The target was a plasmid stabilization system protein from Pasteurellaceae, possibly one domain of it: MVPEMPPKKYVVSPQAHTNLENIFLNVAFYTCSYQSSEKLFDELFGTFELLALFPTMGIKGNLNGTREFYKRGYRIVYEVQDEYVIILAVLHCKQNIHKE

The starting binder was a nanobody, numbered sequentially along its chain: QVQLQESGGGLVQAGGSLRLSCAASGHLFKYYTVGWFRQAPGKEREFVGAIGGGGGGTSYADSVKDRFTISRDNAKNTVYLEMNNLKPEDTAVYYCAATFTSLEERFSESDFAYWGQGTQVTVSS

In silico complex, binder last:
Amino acid sequence: MVPEMPPKKYVVSPQAHTNLENIFLNVAFYTCSYQSSEKLFDELFGTFELLALFPTMGIKGNLNGTREFYKRGYRIVYEVQDEYVIILAVLHCKQNIHKE
Amino acid sequence: QVQLQESGGGLVQAGGSLRLSCAASGHLFKYYTVGWFRQAPGKEREFVGAIGGGGGGTSYADSVKDRFTISRDNAKNTVYLEMNNLKPEDTAVYYCAATFTSLEERFSESDFAYWGQGTQVTVSS
């Protein structure tokens, strides 16, 4: 394995930033536990780093060249650029909808 | 939104040391990349260094490497800039800034979404 492979980076869009702030507060409120939100967020941000390293790990999105990855009941919508991935949205995935 | 406040600036003799603090509001602090920038009178703001969120590493401008150290205390929502062996050319207003971007070797101001108001550091000869 070549040890000098630099990873791609990720960038969080303003929309995804707003999504994440709301998710953090909602989970802390619903569980009465900031620790629960922190556990979720450690996993979400770890996933962003994995997507930066392996940009095609997610599935193709429905439109506009987007990709999607599922983590802990959240759908991470992202786009692959030359040197980075852009996290476009983080949405709660609902099991009762038609995916189309 | 994130609010940032720098403190710890002041007057110090060349060769001396100073520690700046960047206190942040909000619950997502540990996930931000936090950077330090500085602006000397009549010059453009320049990158000093950054520390990544989520246990990420540090990165420094060449001009301050080996003299400045960035650390963070997530329990206090605070990032520190420890400046050693200060030189008159380190005189500037120092700003902290935050973003949800993975750590990289160099940053520009446009990479950061949230900014403090700055703290003055003056190094006398």
């Amino acid at each position: 394995m070549v040890p000098e492979m630099p990873p791609k980076k990720y960038v969080v869009s303003p929309q995804a930033h707003t999504n994440l702030e709301n998710i953090f507060l909602n989970v802390a409120f619903y569980t009465c536990s900031y620790q629960s939100s922190e556990k979720l967020f450690d996993e979400l941000f770890g996933t962003f780093e994995l997507l930066a390293l392996f940009p095609t790990m997610g599935i193709k999105g429905n439109l506009n060249g987007t990709r999607e990855f599922y983590k802990r009941g959240y759908r991470i919508v992202y786009e692959v650029q030359d040197e980075y991935v852009i996290i476009l949205a983080v949405l709660h995935c609902k099991q009762n909808i038609h995916k189309e | 939104q994130v609010q940032l406040q720098e403190s710890g600036g002041g007057l110090v003799q060349a060769g001396g040391s100073l520690r700046l603090s960047c206190a942040a509001s909000g619950h997502l602090f540990k996930y931000y990349t936090v950077g330090w920038f500085r602006q000397a009178p009549g010059k453009e703001r320049e990158f000093v260094g950054a520390i990544g969120g989520g246990g990420g590493g540090t990165s420094y401008a060449d001009s301050v490497k080996d003299r400045f150290t960035i650390s963070r205390d997530n329990a206090k929502n605070t990032v520190y800039l420890e400046m050693n062996n200060l030189k008159p050319e380190d005189t500037a207003v120092y700003y902290c800034a935050a973003t949800f971007t993975s750590l990289e070797e160099r940053f520009s101001e446009s990479d950061f979404a949230y900014w403090g108001q700055g703290t003055q550091v003056t190094v006398s000869s």

All structures and outcomes here were computed, and none was measured in an assay.

## Mutant 1

With Tyr31Arg and Ser102Thr, predicted binding deteriorated. In the binder's CDR1, Arg31 kept the tyrosine's packing on the target's Phe41, Asp42 and Phe45, and turned its hydrogen bond to Asp42 into a salt bridge. CDR3, however, loosened: Thr102 and Glu104 no longer packed against target Lys9, and Phe100 lost its backbone hydrogen bond to target Val12. Either substitution could have been responsible.

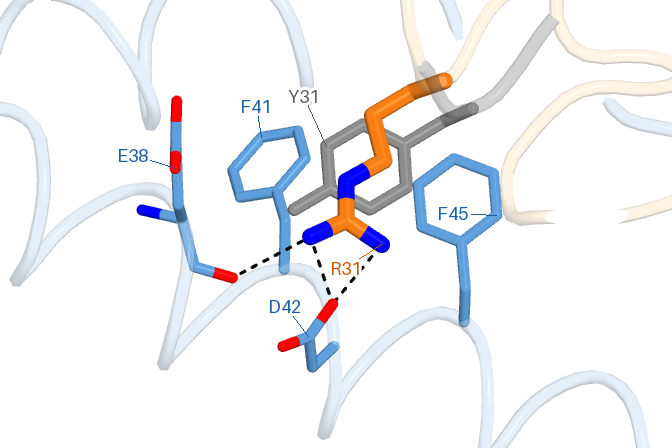
Tyr31Arg beside target Glu38, Phe41, Asp42 and Phe45, with the old side chain gray, the new one orange and target residues blue. Throughout, dashed lines are the polar contacts of just the one model drawn; the text counts only contacts that most of the models share.

## Mutant 2

With Tyr31Pro, the binder was expected to bind less tightly. Tyrosine had hydrogen-bonded to the target's Asp42 and Glu38 backbone and lain against both Phe41 and Phe45, whereas proline reached only Phe45. Proline is short and has no hydrogen-bond donor, which probably explained the loss.

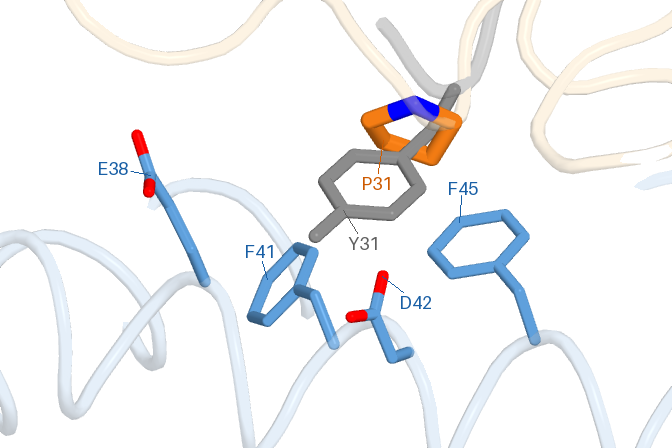
Tyr31Pro with target Glu38, Phe41, Asp42 and Phe45.

## Mutant 3

The binder with Tyr31Phe and Phe100Lys was a far weaker predicted hit than the incumbent, still the starting design. It had no reliable placement on the target. The pair removed a hydrogen-bonding hydroxyl and put a charge where Phe100 had nestled against target Val12, His17 and Phe45; both were plausible costs.

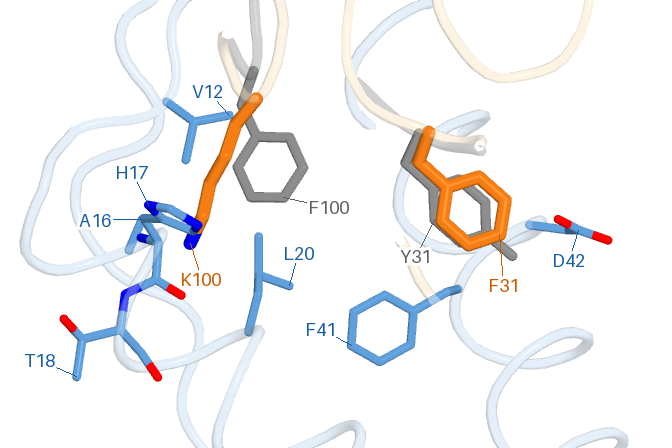
Tyr31Phe and Phe100Lys laid onto the earlier design's pose, near target Val12, His17, Phe41 and Asp42.

## Mutant 4

Here Lys30Met and Tyr31Thr sharply lowered predicted binding, leaving no trustworthy complex. Methionine could not replace the binder's Lys30 salt bridge to target Asp42, and threonine was probably too short to cover the helix face that Tyr31 had occupied.

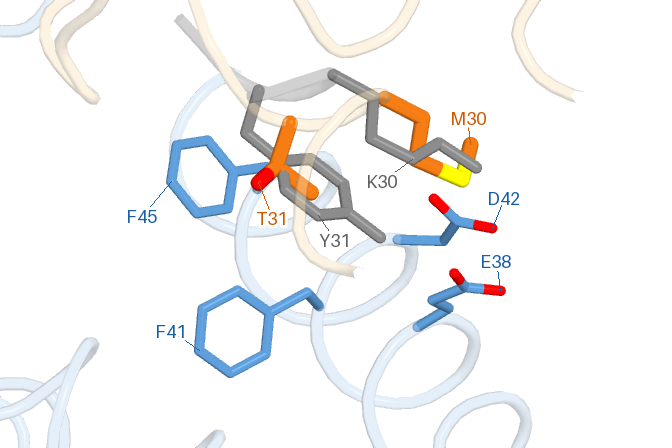
Lys30Met and Tyr31Thr with target Glu38, Phe41, Asp42 and Phe45.

## Mutant 5

With Leu28Ile, Thr99Asp and Glu105Lys, the binder held the target more firmly in the prediction. Ile28 packed against the target's Glu21, Phe24 and Phe41, as leucine had, while CDR3 positions 99 and 105 made no stable contact before or after. The binder's Asp111 gained a salt bridge to target Lys9, and Lys30 lost its own to Asp42. The benefit may have been indirect and could not be assigned to one substitution. This became the incumbent.

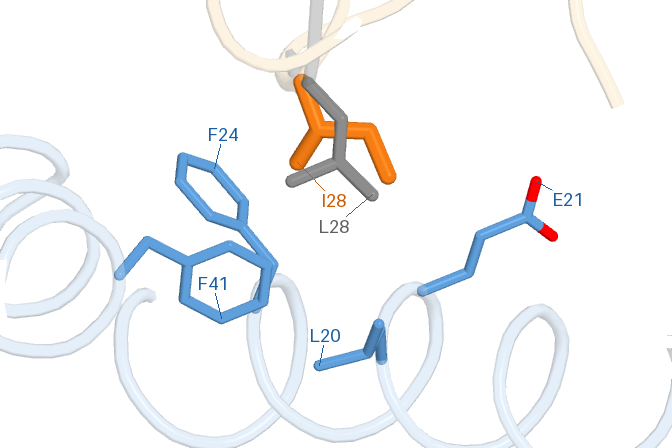
Leu28Ile among target Leu20, Glu21, Phe24 and Phe41.

## Mutant 6

For the Tyr31Phe and Phe100Tyr variant, predicted binding deteriorated greatly. Phe31 kept its packing but lost the hydrogen bonds to target Glu38 and Asp42, while Tyr100 brought a hydroxyl into the largely nonpolar patch of target Val12, His17, Leu20 and Phe45. The binder's Asp111 salt bridge also disappeared, although its Tyr32 gained a hydrogen bond to target Glu21.

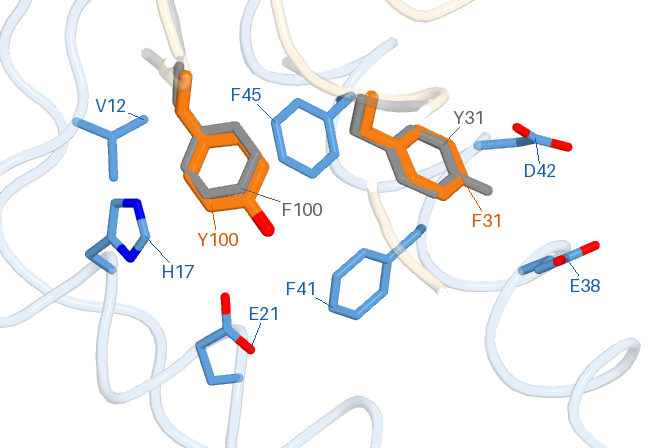
Tyr31Phe and Phe100Tyr with target Val12, His17, Glu38, Asp42 and Phe45.

## Mutant 7

With Tyr31Val, the binder was expected to bind far less tightly, and its position became uncertain. Valine offered neither the tyrosine's reach nor its hydroxyl, so hydrophobicity alone seemed insufficient here. The contacts did not explain why the penalty exceeded proline's.

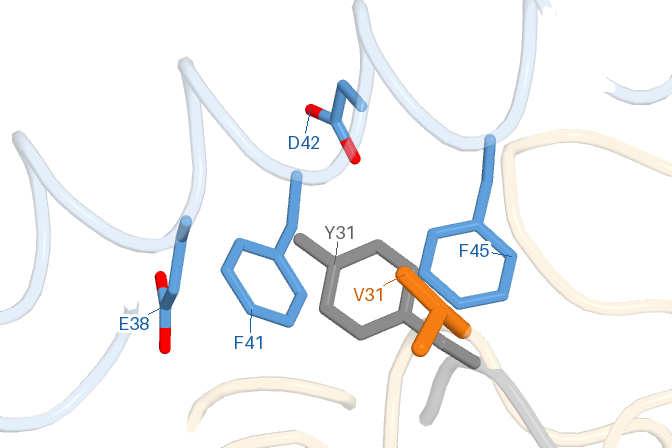
Tyr31Val facing target Glu38, Phe41, Asp42 and Phe45.

## Mutant 8

The binder with Glu104Ser was predicted to be comparable to the incumbent. The CDR3 glutamate had packed against target Lys9 and formed a salt bridge with it, whereas serine only grazed it. That ion pair apparently contributed little, perhaps because the binder's Asp111 also engaged Lys9. Glu104 stayed.

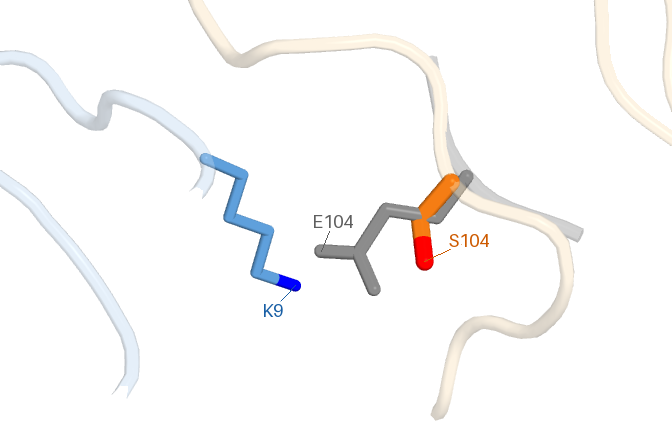
Glu104Ser beside target Lys9.

## Mutant 9

Here Phe100Tyr lowered predicted binding steeply, showing that it alone could cause a drop like mutant 6's. Tyrosine touched the same target residues as phenylalanine, Val12, His17, Leu20 and Phe45, so the contacts gave no explanation. Most likely the hydroxyl crowded the site or was buried without a partner.

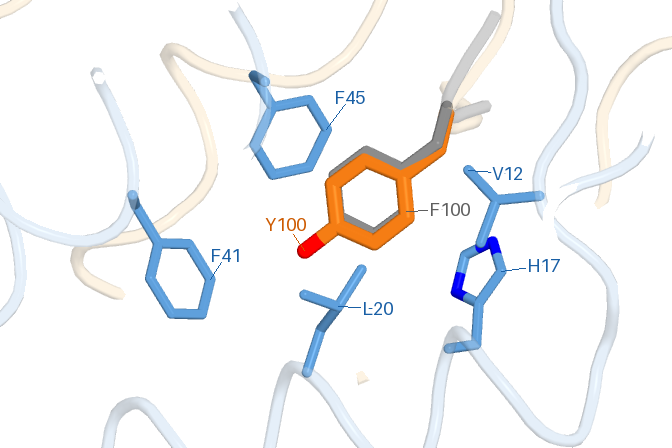
Phe100Tyr among target Val12, His17, Leu20, Phe41 and Phe45.

## Mutant 10

With Tyr32His and Phe100Trp, the modelled binder held the target much less firmly. His32 gave up the tyrosine's hydrogen bond to target His17. Trp100 kept the phenylalanine's packing partners and even made the backbone hydrogen bond to target Val12. The indole may have been too bulky, but its effect was not separable from the CDR1 change.

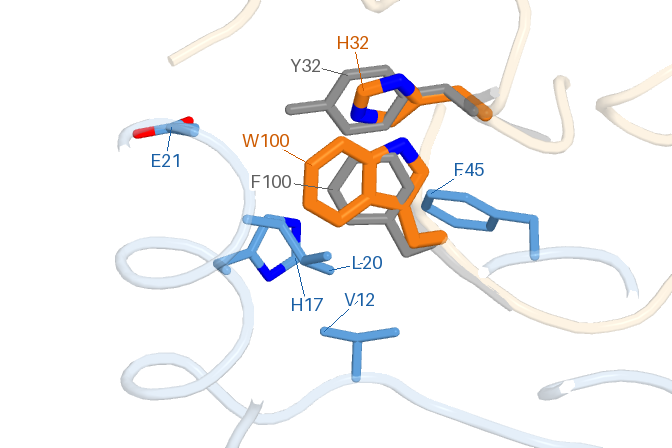
Tyr32His and Phe100Trp with target Val12, His17, Leu20, Glu21 and Phe45.

## Mutant 11

For the Tyr31Val, Ser102Leu and Tyr114Phe variant, predicted binding deteriorated severely, and no credible complex emerged. The binder's Ser102 had hydrogen-bonded to the backbone of target Tyr10, which leucine's side chain could not do, and Tyr114 had rested on target His17. Since Tyr31Val had been as damaging alone, little could be learned about the other two.

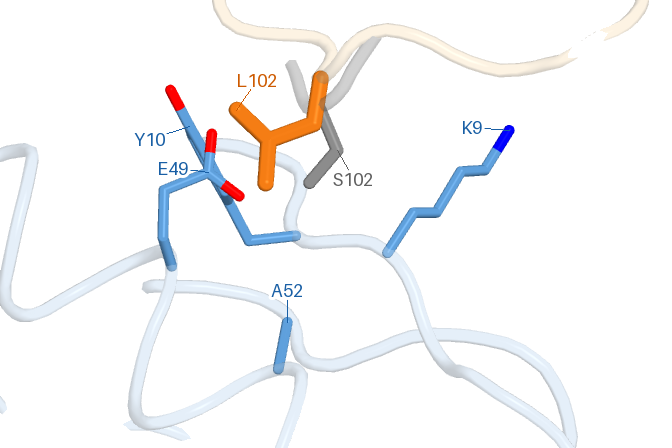
Ser102Leu laid onto the earlier design's pose, near target Lys9, Tyr10, Glu49 and Ala52.

## Mutant 12

With Phe100Leu, the binder was expected to bind more tightly. Leucine no longer reached the target's Leu20, but still packed on Val12, His17 and Phe45, and it restored the backbone hydrogen bond to Val12 that the incumbent lacked. A smaller nonpolar side chain probably let CDR3 settle better against the target's strand. This became the incumbent.

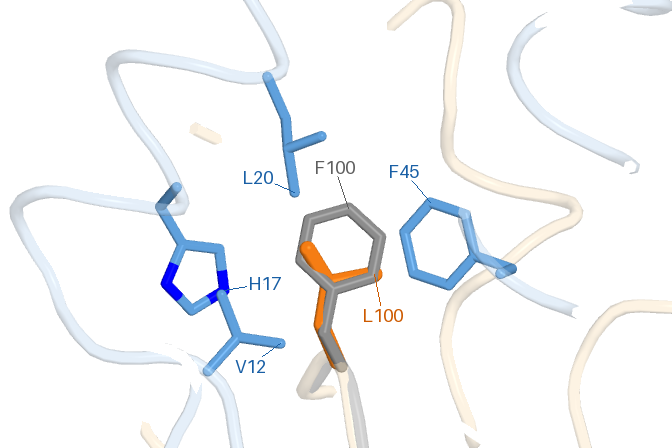
Phe100Leu among target Val12, His17, Leu20 and Phe45.

## Mutant 13

The binder with His27Met, Ser102Phe and Glu104Tyr was a much weaker predicted hit and could not be placed with confidence. His27 had packed on target Phe24, Leu25 and Tyr34, while Ser102 and Glu104 had lain along target Lys9 and Tyr10. Two aromatic rings there may have obstructed the backbone pairing, though no substitution was isolated.

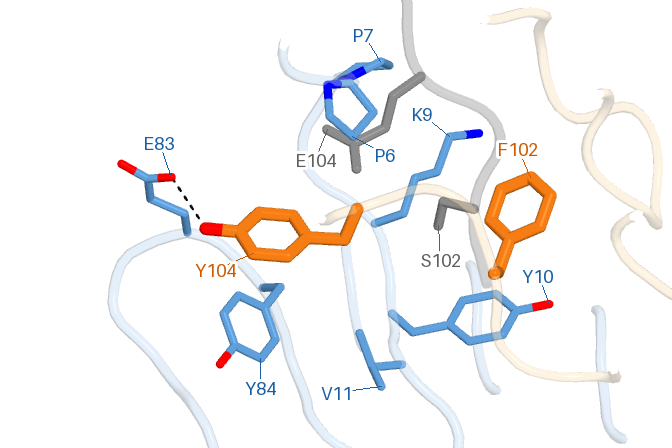
Ser102Phe and Glu104Tyr near target Pro7, Lys9, Tyr10 and Val11.

## Mutant 14

Here Ile28Thr, Tyr31Ile and Leu100Thr greatly lowered predicted binding, and the binding mode was unresolved. All three of the replaced residues had packed on the target's Phe41 or Phe45. The threonines were smaller and more polar, and isoleucine lacked the tyrosine's ring and hydroxyl, so the hydrophobic center of the interface was probably undermined.

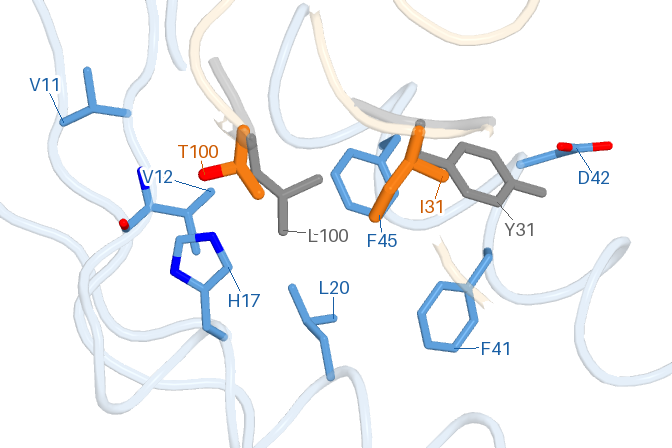
Tyr31Ile and Leu100Thr laid onto the earlier design's pose, near target Val12, His17, Phe41, Asp42 and Phe45.

## Mutant 15

With Leu100Arg, the binder was predicted to hold the target far less firmly. Arginine kept the backbone pairing with target Val12 and added another hydrogen bond to it, but touched Pro14 instead of Phe45. The binder's Ser102 and Glu104 also stopped packing on target Lys9. The extra bond apparently could not compensate for a charge at this nonpolar site.

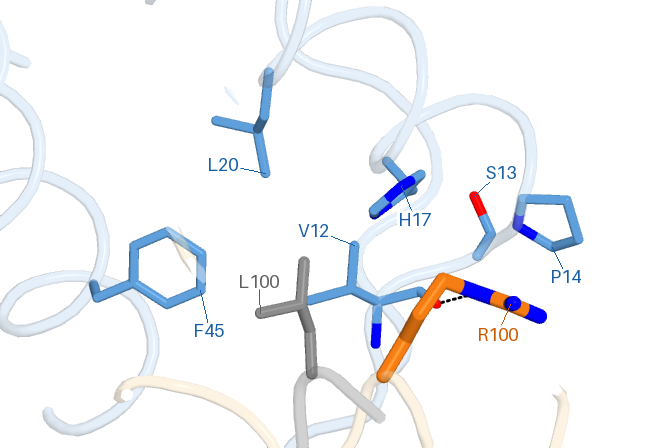
Leu100Arg with target Val12, Pro14, His17, Leu20 and Phe45.

## Mutant 16

For the Tyr31Trp and Tyr114Trp variant, predicted binding improved. Trp31 lost the hydrogen bond to the target's Glu38 backbone but kept one to Asp42, and packed across Phe24, Glu38, Phe41 and Phe45. In CDR3, Trp114 packed on target His17, which tyrosine had only brushed, and the binder's Lys30 regained its salt bridge to Asp42. Either larger ring could have supplied the gain, and both entered the new incumbent.

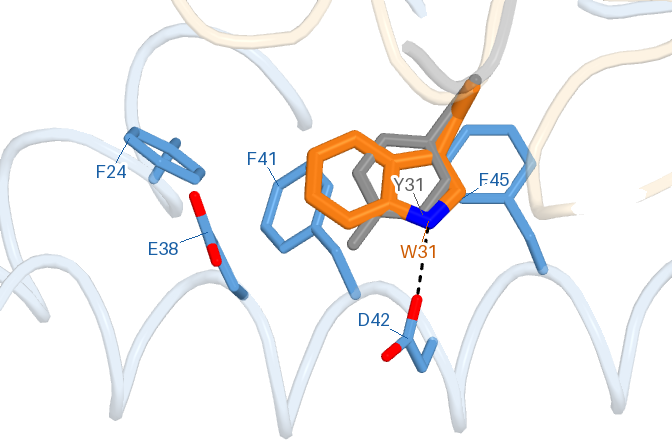
Tyr31Trp against target Phe24, Glu38, Phe41, Asp42 and Phe45.

## Mutant 17

With Ile28Leu and Thr101Asn, the binder was expected to bind less tightly. Leu28 added target Leu20 to the isoleucine's partners, but Asn101 exchanged the threonine's hydrogen bond to the target's Tyr10 backbone for packing on Val11. The binder's Tyr32 also replaced Asp99 in hydrogen-bonding to target His17. The lost bond to the strand was a plausible cause, though not tested alone.

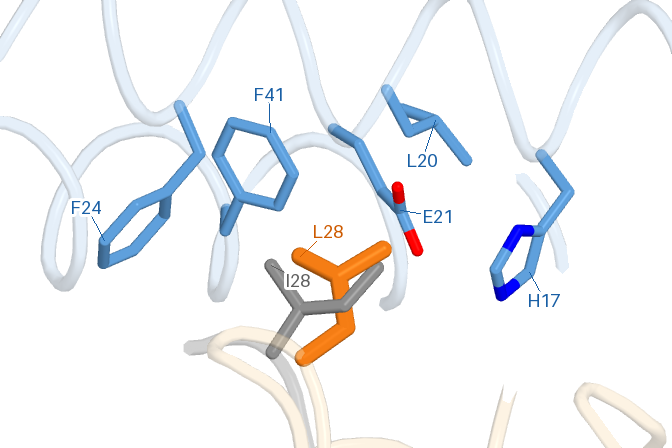
Ile28Leu among target His17, Leu20, Glu21, Phe24 and Phe41.

## Mutant 18

The binder with Trp31Tyr and Leu100Phe was a far weaker predicted hit than the incumbent. Tyr31 recovered its bond to the target's Glu38 backbone but lost Phe24, and the binder's Lys30 salt bridge broke. Phe100 reached target Leu20 again and kept the Val12 backbone bond, so that bond alone probably did not explain leucine's earlier advantage. Neither reversion was kept.

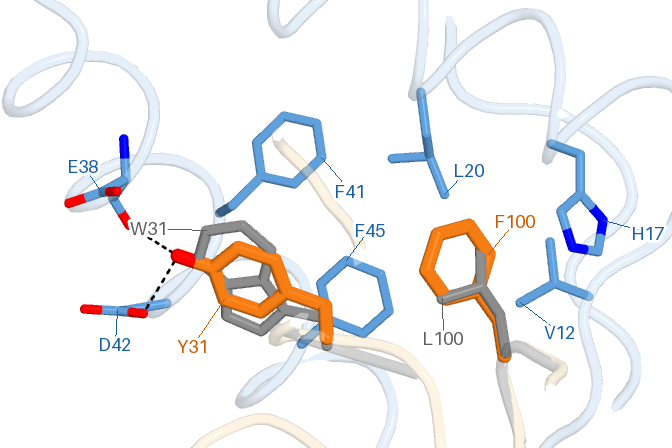
Trp31Tyr and Leu100Phe with target Val12, His17, Leu20, Glu38, Asp42 and Phe45.

## What the predictions favored

The best design was mutant 16, carrying Leu28Ile, Tyr31Trp, Thr99Asp, Phe100Leu, Glu105Lys and Tyr114Trp. It had a confidently modelled interface and was predicted to bind far better than the starting design.

Its sequence was: QVQLQESGGGLVQAGGSLRLSCAASGHIFKWYTVGWFRQAPGKEREFVGAIGGGGGGTSYADSVKDRFTISRDNAKNTVYLEMNNLKPEDTAVYYCAADLTSLEKRFSESDFAWWGQGTQVTVSS

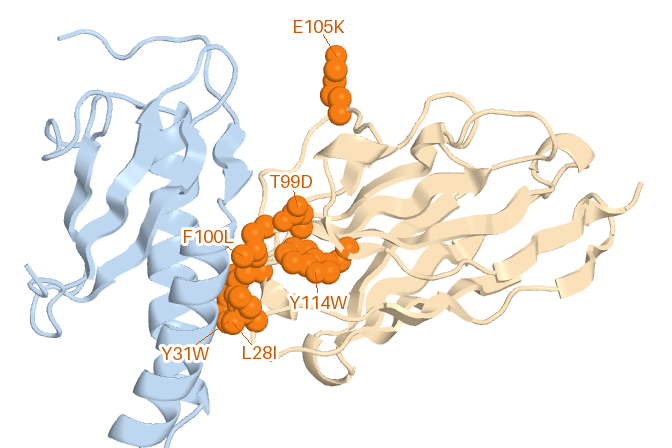
The whole final complex, with the target pale blue, the binder pale orange and side chains that differ from the start as orange spheres.

The predictions favored a large aromatic hydrogen-bond donor at binder position 31, covering the target's Phe41 and Phe45 while reaching Asp42. At position 100 they favored a compact nonpolar side chain, with leucine the best tried, against target Val12, His17 and Phe45.

Around these anchors, the best design placed His27 and Ile28 on target Phe24, Lys30 by Asp42 and Trp114 on His17, while the small polar Thr101 and Ser102 hydrogen-bonded to the target's Tyr10 backbone. None of these was tested singly, and the Glu104 salt bridge seemed dispensable. The clearest things to avoid were short side chains at position 31 and a hydroxyl or positive charge at position 100, with bulk at position 102 also suspect.